# Mutating a minibinder against a tautomerase family protein

The target was a tautomerase family protein from *Aestuariivirga* sp.

Target sequence: MAASNPAIKCLYAILKGEPHMPIIRVEMFKGRTAEQKKKIARELIDGFIRGAGGGKPESFNIVFVDVDKQDWATGYDMMNEKYPDK

Starting binder: VDEDDLDFIIIDQDYGDVYNVILFNKGGQLRLYITVNSGDGGDEYSWAIIIDEEDLSPEQKINVAKEIAKVVVPIIKELIKEDEKAAKKKKKKK

Predicted starting complex, target first:
């Protein structure tokens, strides 16, 4: 366990009547800019809050995982071969 | 909506707009696979979105998935348009 304990954070949120600390991980091919990711993160937080009926934006963790197409396979197809970059 | 009904659900599909949103619900994680295609035989834009939040009811999980799809699908469609514009510029320069 590194610097923080998620169980302690969850207990703290429950004691204060706050939602948990949601984590949203987005796995996508490389090519999105930092500005595009910033907009995406905001929209994901807002969408989650609308769907769940609550939540505090500052409690969210949005993690982007950029994947090279050569590191992604669907079945026997490599994505760098099926959808090559131009 | 029962928790058992959430194992695998097609949340939204629109064959006219060429997209689908599929929900997998497993062990406190919502996994959304959102696919949008660029049209007739074009590139596929797929995102996997994994949401860790343990205190959502089955109804909340579906509503969260729907609301996230509502924002993600238009974003992907916009990105497709931007990529198509870039491809046209490259063709003119050839």
């Amino acid at each position: 366990m590194a610097a923080s304990n998620p169980a302690i954070k969850c207990l703290y949120a429950i004691l204060k009547g706050e939602p948990h600390m949601p984590i949203i991980r987005v796995e996508m091919f490389k090519g999105r800019t930092a500005e595009q990711k910033k907009k995406i993160a905001r929209e994901l937080i807002d969408g989650f809050i609308r769907g769940a009926g609550g939540g505090k934006p500052e409690s969210f963790n949005i993690v982007f995982v950029d994947v090279d197409k050569q590191d992604w396979a669907t079945g026997y197809d490599m994505m760098n071969e099926k959808y090559p970059d131009k | 909506v029962d928790e058992d009904d959430l194992d695998f659900i097609i949340i939204d599909q629109d064959y006219g707009d060429v997209y689908n949103v599929i929900l997998f619900n497993k062990g406190g994680q919502l996994r959304l696979y959102i696919t949008v295609n660029s049209g007739d035989g074009g590139d596929e834009y797929s995102w996997a979105i994994i949401i860790d939040e343990e205190d959502l009811s089955p109804e909340q999980k579906i509503n969260v998935a729907k609301e996230i799809a509502k924002v993600v699908v238009p974003i992907i469609k916009e990105l497709i348009k931007e990529d198509e514009k870039a491809a046209k510029k490259k063709k003119k320069k050839k």

All structures and binding effects described here were computed, not measured.

## Design 1: G41T+L79F

In the starting binder, loop residue G41 had no lasting target contact, while L79, on the helix, rested against target R32. Carrying both mutations, the binder formed a stronger predicted interaction and became the current lead. T41 found no partner, but F79 reached target R32, Q36 and I40, while binder I75 left I40. The larger ring plausibly covered more surface, although neither mutation was tested alone.

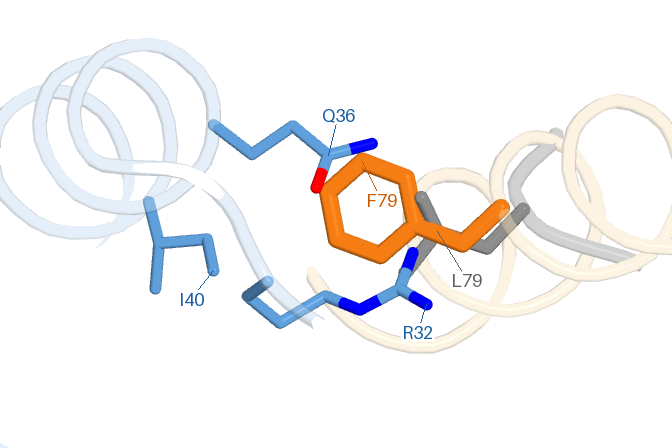
L79F beside target R32, Q36 and I40, with the old side chain gray, the new one orange and target residues blue. Here and below, any dashes link polar atoms that lie close in one sampled model; some don't hold up in repeat predictions, and the text doesn't count them.

## Design 2: E44Y+D52S+E53V+D83S

Binder E44 touched target Y83, D52 paired with target I23, E53 met target H20 and F48, and D83 formed a salt bridge with target R32. This variant was expected to bind more weakly than the current lead. Y44 and S52 made backbone hydrogen bonds without packing, V53 lost H20, and S83 lost the salt bridge. Any of these losses could have contributed.

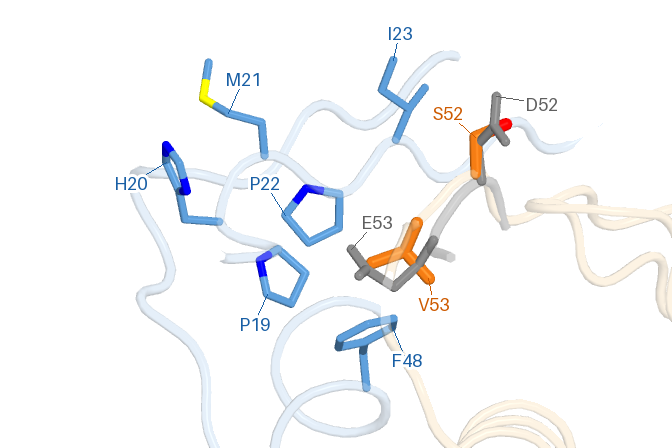
E53V and D52S near target H20, I23 and F48.

## Design 3: D43E+E44S+S46Y+D55E

On the binder's fifth strand, D43, E44 and S46 contacted target K86, Y83 and W72, respectively; loop residue D55 grazed target H20. Relative to the current lead, predicted binding was unchanged. E43 bridged to target K69, S44 hydrogen-bonded to Y83, and Y46 added target F29 and M79, while E55 disengaged. The extra contacts brought no evident advantage, and the mutations were not kept.

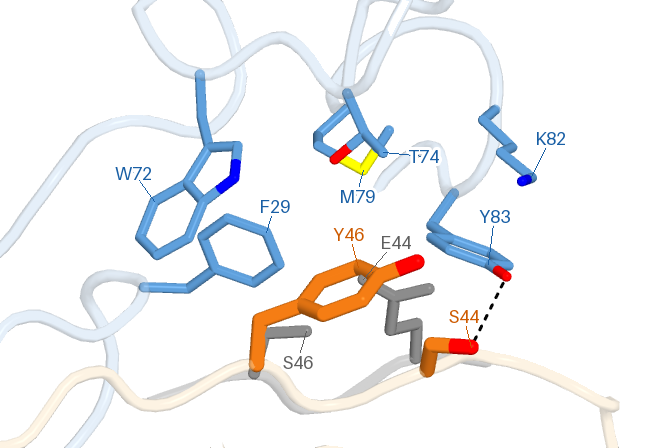
S46Y and E44S near target F29, W72, M79 and Y83.

## Design 4: D43V+E44Y+S46Y+I50E

The same three strand positions changed along with I50, which lay across target R25 and E27. Here the modelled bond with the target was weaker than in the current lead. Y44 gained target F29 and M79, but V43 lost the salt bridge and E50 kept only its backbone hydrogen bond. Placing a carboxylate near target E27 may also have been unfavorable.

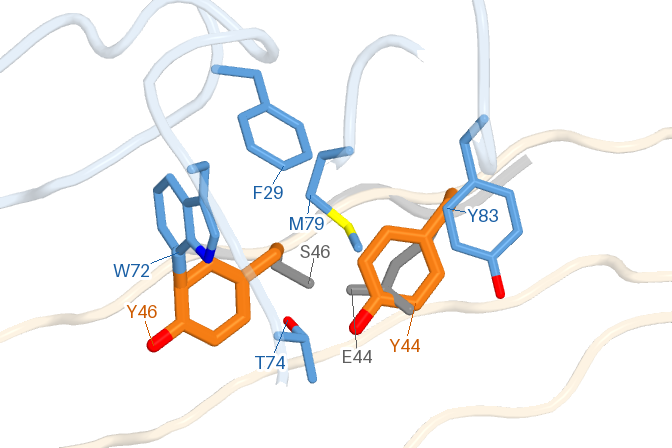
E44Y and S46Y near target F29, W72, M79 and Y83.

## Design 5: D43Y+E44I

Binder D43 formed an ion pair with target K86, and E44 leaned on target Y83. The binder bearing these mutations was predicted to underperform the current lead. I44 preserved the Y83 contact, whereas Y43 had no stable partner, suggesting that losing a polar link to a target lysine was costly.

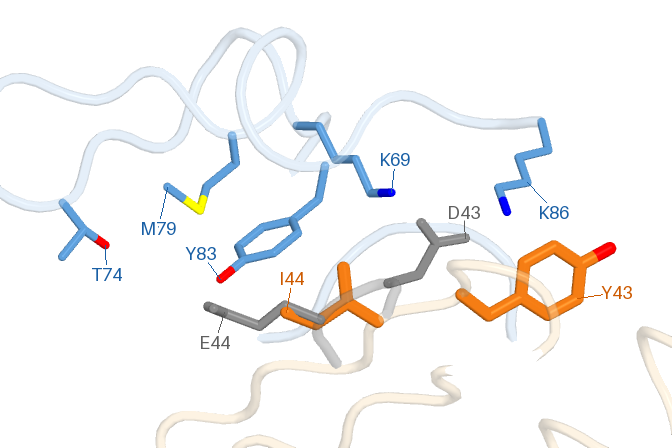
E44I and D43Y near target K69, Y83 and K86.

## Design 6: N37H+I50V+I51R+D52N

Binder N37 brushed target Y83. Along the fifth strand, I50 contacted target R25 and E27, I51 touched target I24 and F48, and D52 paired with target I23. With these mutations, the predicted complex was far weaker than the current lead's. H37 disengaged, V50 lost its packing, R51 left I24 for target P22 and I23, and N52 lost the backbone hydrogen bond. A charge in this hydrophobic patch may have disturbed the strand pairing.

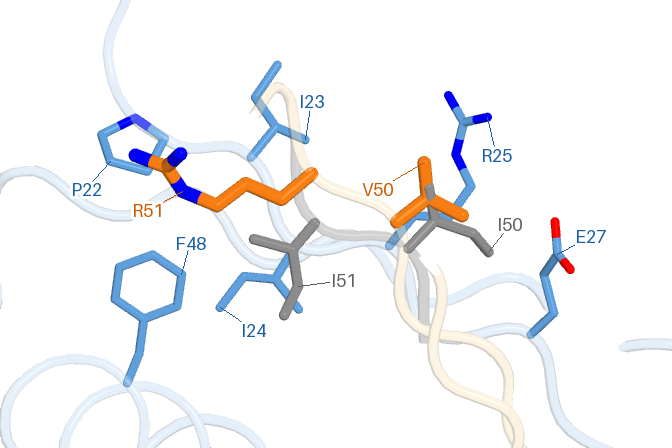
I51R and I50V near target I23, I24, R25 and F48.

## Design 7: L56W+I75K

Binder L56, in the loop before the helix, touched target F48, and helical I75 touched target E43. Carrying this pair, the binder formed a much weaker computed interaction than the current lead. W56 retained F48, but binder E53 lost it, and K75 only skimmed target I40 and E43, forming no salt bridge. Loop crowding or poorer helix packing could explain the drop.

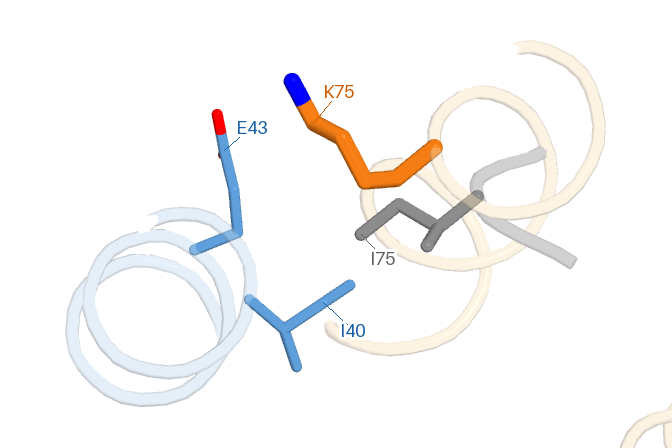
I75K near target I40 and E43.

## Design 8: E53Y+E67D

Binder E53 contacted target H20 and F48, while E67 lay against target G47, R50 and G51, forming a salt bridge with the arginine. The variant was expected to bind less strongly than the current lead. Y53 exchanged H20 for target P22, and D67 kept the same partners. Binder I68 shifted from target L44 to F48, perhaps reflecting a less favorable helix position.

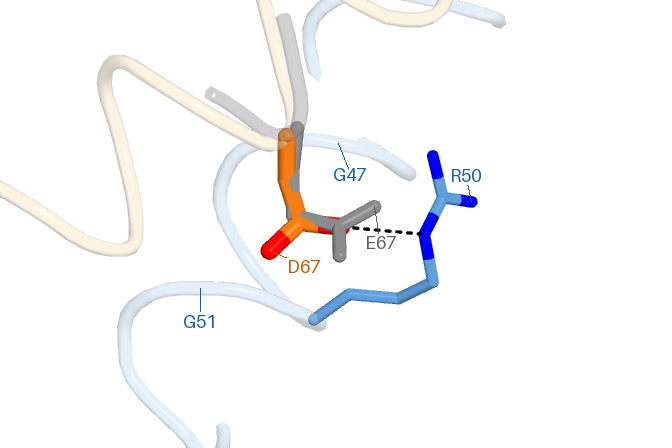
E67D beside target G47, R50 and G51.

## Design 9: A48G+I51Y+E67D+I68L

On the binder's strand, A48 paired with target E27 and I51 touched target I24 and F48. On its helix, E67 bridged to target R50 and I68 met target L44. Predicted binding deteriorated sharply from the current lead. D67 held its contacts and L68 gained some, but G48 lost packing, Y51 lost I24, and binder D52 lost its backbone bond to target I23. Flexible glycine and bulky tyrosine may have loosened the strand.

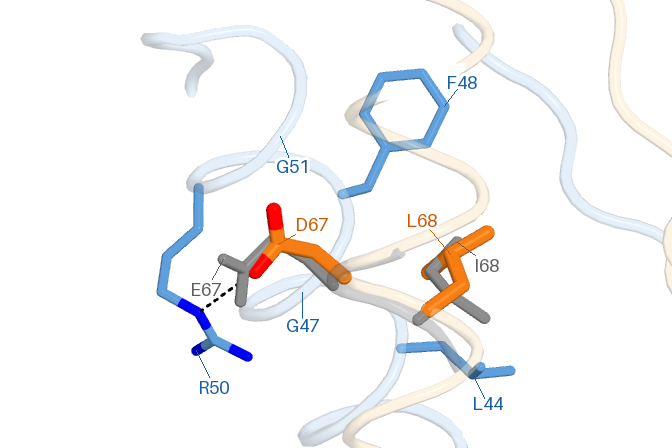
E67D and I68L near target L44, G47, F48 and R50.

## Design 10: D52F+V64S

Binder D52 paired with target I23, and helical V64 nestled against target F48, G51 and A52. In this variant, the computed association was weaker than in the current lead. F52 added target R25 and S64 hydrogen-bonded to the A52 backbone, while binder I50 lost target E27. Polar serine may have suited this nonpolar surface poorly, though its effect was not isolated.

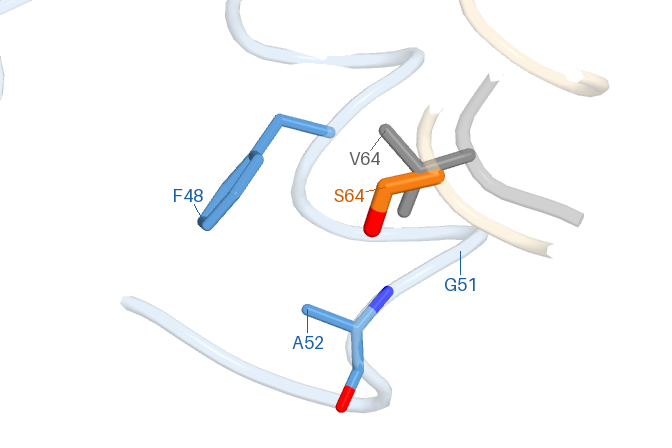
V64S beside target F48, G51 and A52.

## Design 11: E44I+S46P+D52E+E53D

Binder E44, S46 and D52 contacted target Y83, W72 and I23, respectively, and E53 met target H20 and F48. The binder bearing all four mutations outperformed the current lead in the predictions and replaced it.

I44 and E52 preserved their positions' contacts, P46 added target F29, and D53 traded H20 for target P22. Binder D43 now bridged to target K69. Proline's ring can sit well against aromatic side chains, which may have helped, but the gain could not be assigned to one mutation.

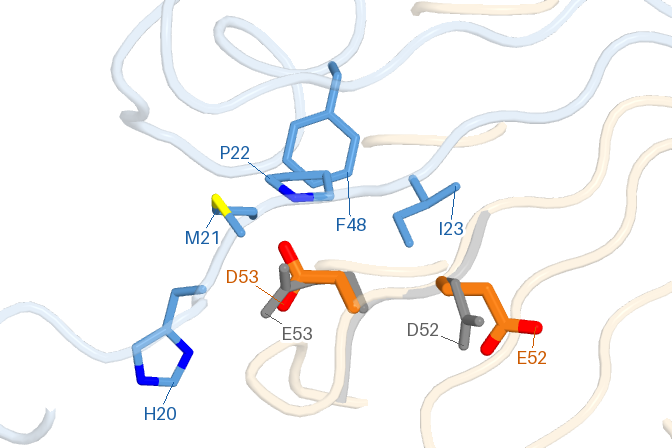
E53D and D52E near target H20, P22, I23 and F48.

## Design 12: D43Q+E54D

Binder D43 held the salt bridge to target K69; loop residue E54 had no regular partner. When both were mutated, the modelled complex was about as tight as the current lead's. Q43 hydrogen-bonded to K69 and the backbone of target P84, and D54 stayed free. Neutral hydrogen bonds apparently could replace the ion pair.

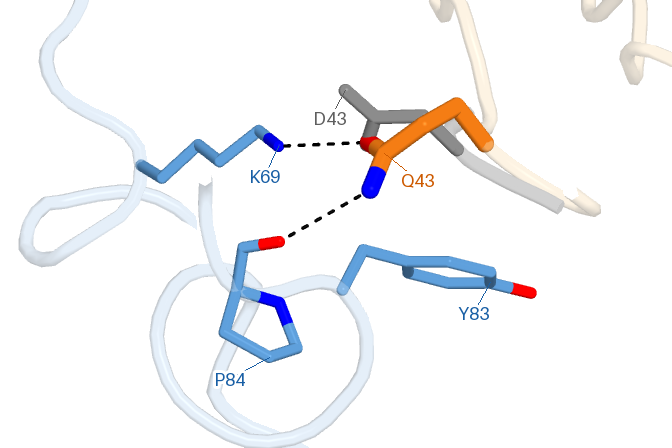
D43Q near target K69, Y83 and P84.

## Design 13: W47L+D55S

Binder strand residue W47 covered target V26, M28 and I40, while D55 hydrogen-bonded to target H20. With these mutations, the predicted interaction matched that of the current lead. L47 retained V26 and M28, and S55 kept the hydrogen bond, so the smaller residues seemingly preserved enough in this setting.

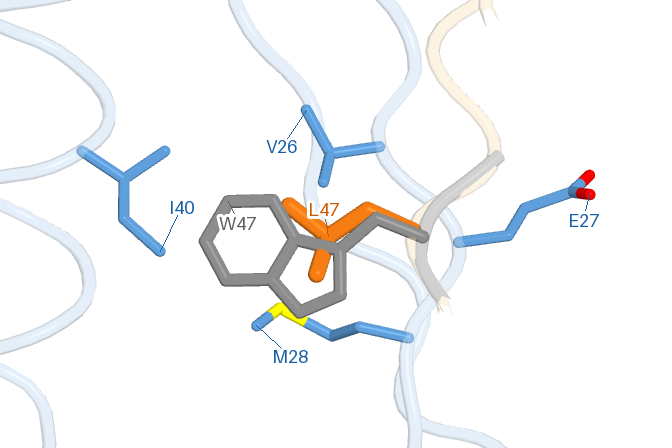
W47L near target V26, M28 and I40.

## Design 14: P58F+A87E

Neither P58 nor A87, toward opposite ends of the binder's helix, consistently touched the target. The variant was expected to bind on par with the current lead. Neither replacement engaged the target, which probably explained the indifference.

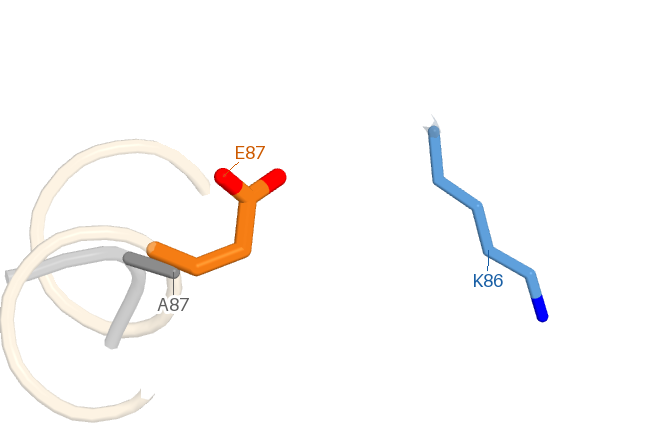
A87E shown with target K86.

## Design 15: I44V+A48T

Binder I44 rested on target Y83, and A48 shared a backbone hydrogen bond with target E27. Predicted binding stayed level with the current lead. Both contacts survived, and T48 added packing against E27. Valine and threonine are β-branched residues that favor strands, which may have made them easy to accommodate.

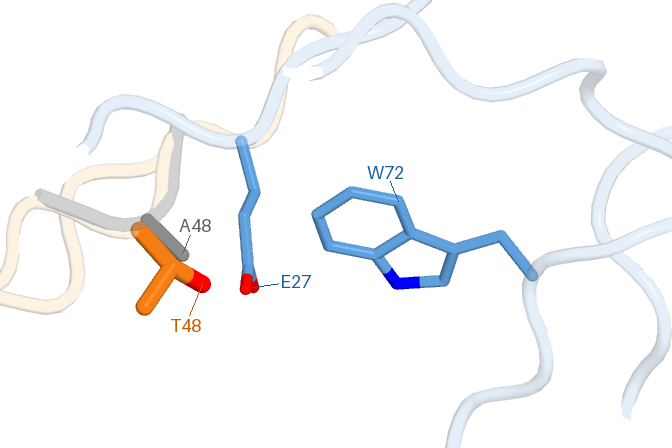
A48T near target E27 and W72.

## Design 16: D43Q+I44T+W47L+K81A

Binder D43 and I44 contacted target K69 and Y83, W47 spanned target V26, M28 and I40, and helical K81 had no steady partner. The modelled bond with the target was weaker than in the current lead. Q43 left K69 for Y83, T44 hydrogen-bonded to Y83, and L47 kept only M28. D43Q and W47L had been tolerated in separate designs, so their effects may have depended on neighboring residues.

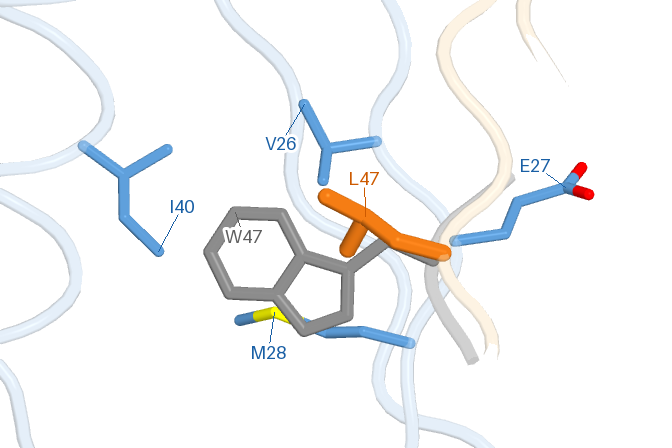
W47L with target V26, E27, M28 and I40.

## Design 17: G42Y+W47L+I75W+E78W

Binder G42 grazed target Y83, W47 covered target V26, M28 and I40, I75 touched target E43, and E78 bridged to target K39. This binder was predicted to fall far short of the current lead. Y42 disengaged, L47 made only glancing contacts, and the K39 and K69 salt bridges disappeared. W75 reached target I40, E43 and L44, and W78 met target Q36; their bulk may have pushed the strand out of position.

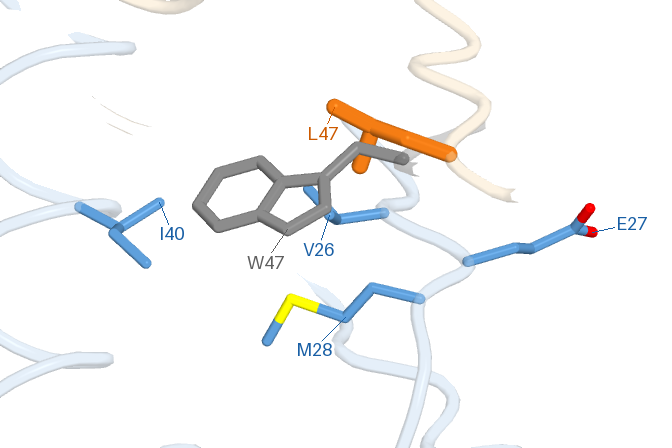
W47L alongside target V26, E27, M28 and I40.

## What this target wants from a binder

Design 11 was the best predicted binder, carrying G41T+E44I+S46P+D52E+E53D+L79F relative to the start.

Final sequence: VDEDDLDFIIIDQDYGDVYNVILFNKGGQLRLYITVNSGDTGDIYPWAIIIEDEDLSPEQKINVAKEIAKVVVPIIKEFIKEDEKAAKKKKKKK

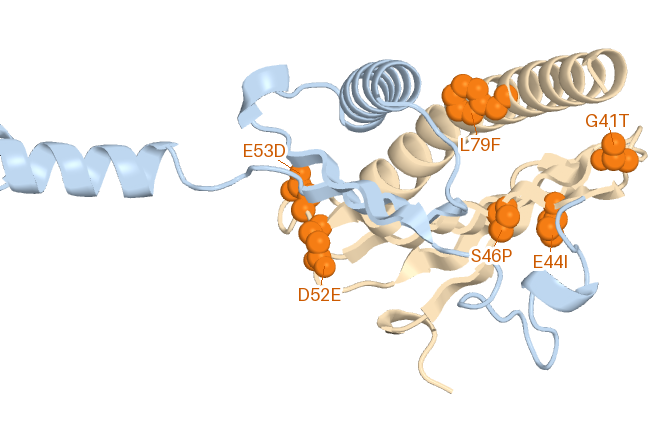
The final complex, with the target pale blue, the binder pale orange and mutated side chains as orange spheres.

The predictions favored a binder strand whose positions 48, 50 and 52 paired through the backbone with target E27, R25 and I23. Hydrophobic side chains at 47, 49, 50 and 51 supported it, with P46 against target F29 and W72. Position 43 did best with an acidic or amide side chain reaching a target lysine, while 44 accepted several residues against target Y83.

On the binder's loop and helix, the favored arrangement placed nonpolar L56, V64 and I68 around target F48 and L44, I75 against target E43, and aromatic F79 against target R32, Q36 and I40. Acidic binder residues 67, 78 and 83 complemented target R50, K39 and R32.

The predictions disfavored designs with charged or bulky aromatic replacements at binder 51 or 75, glutamate at 50, serine at 64, or broken strand pairing. Because mutations always came in groups, these preferences remained inferences.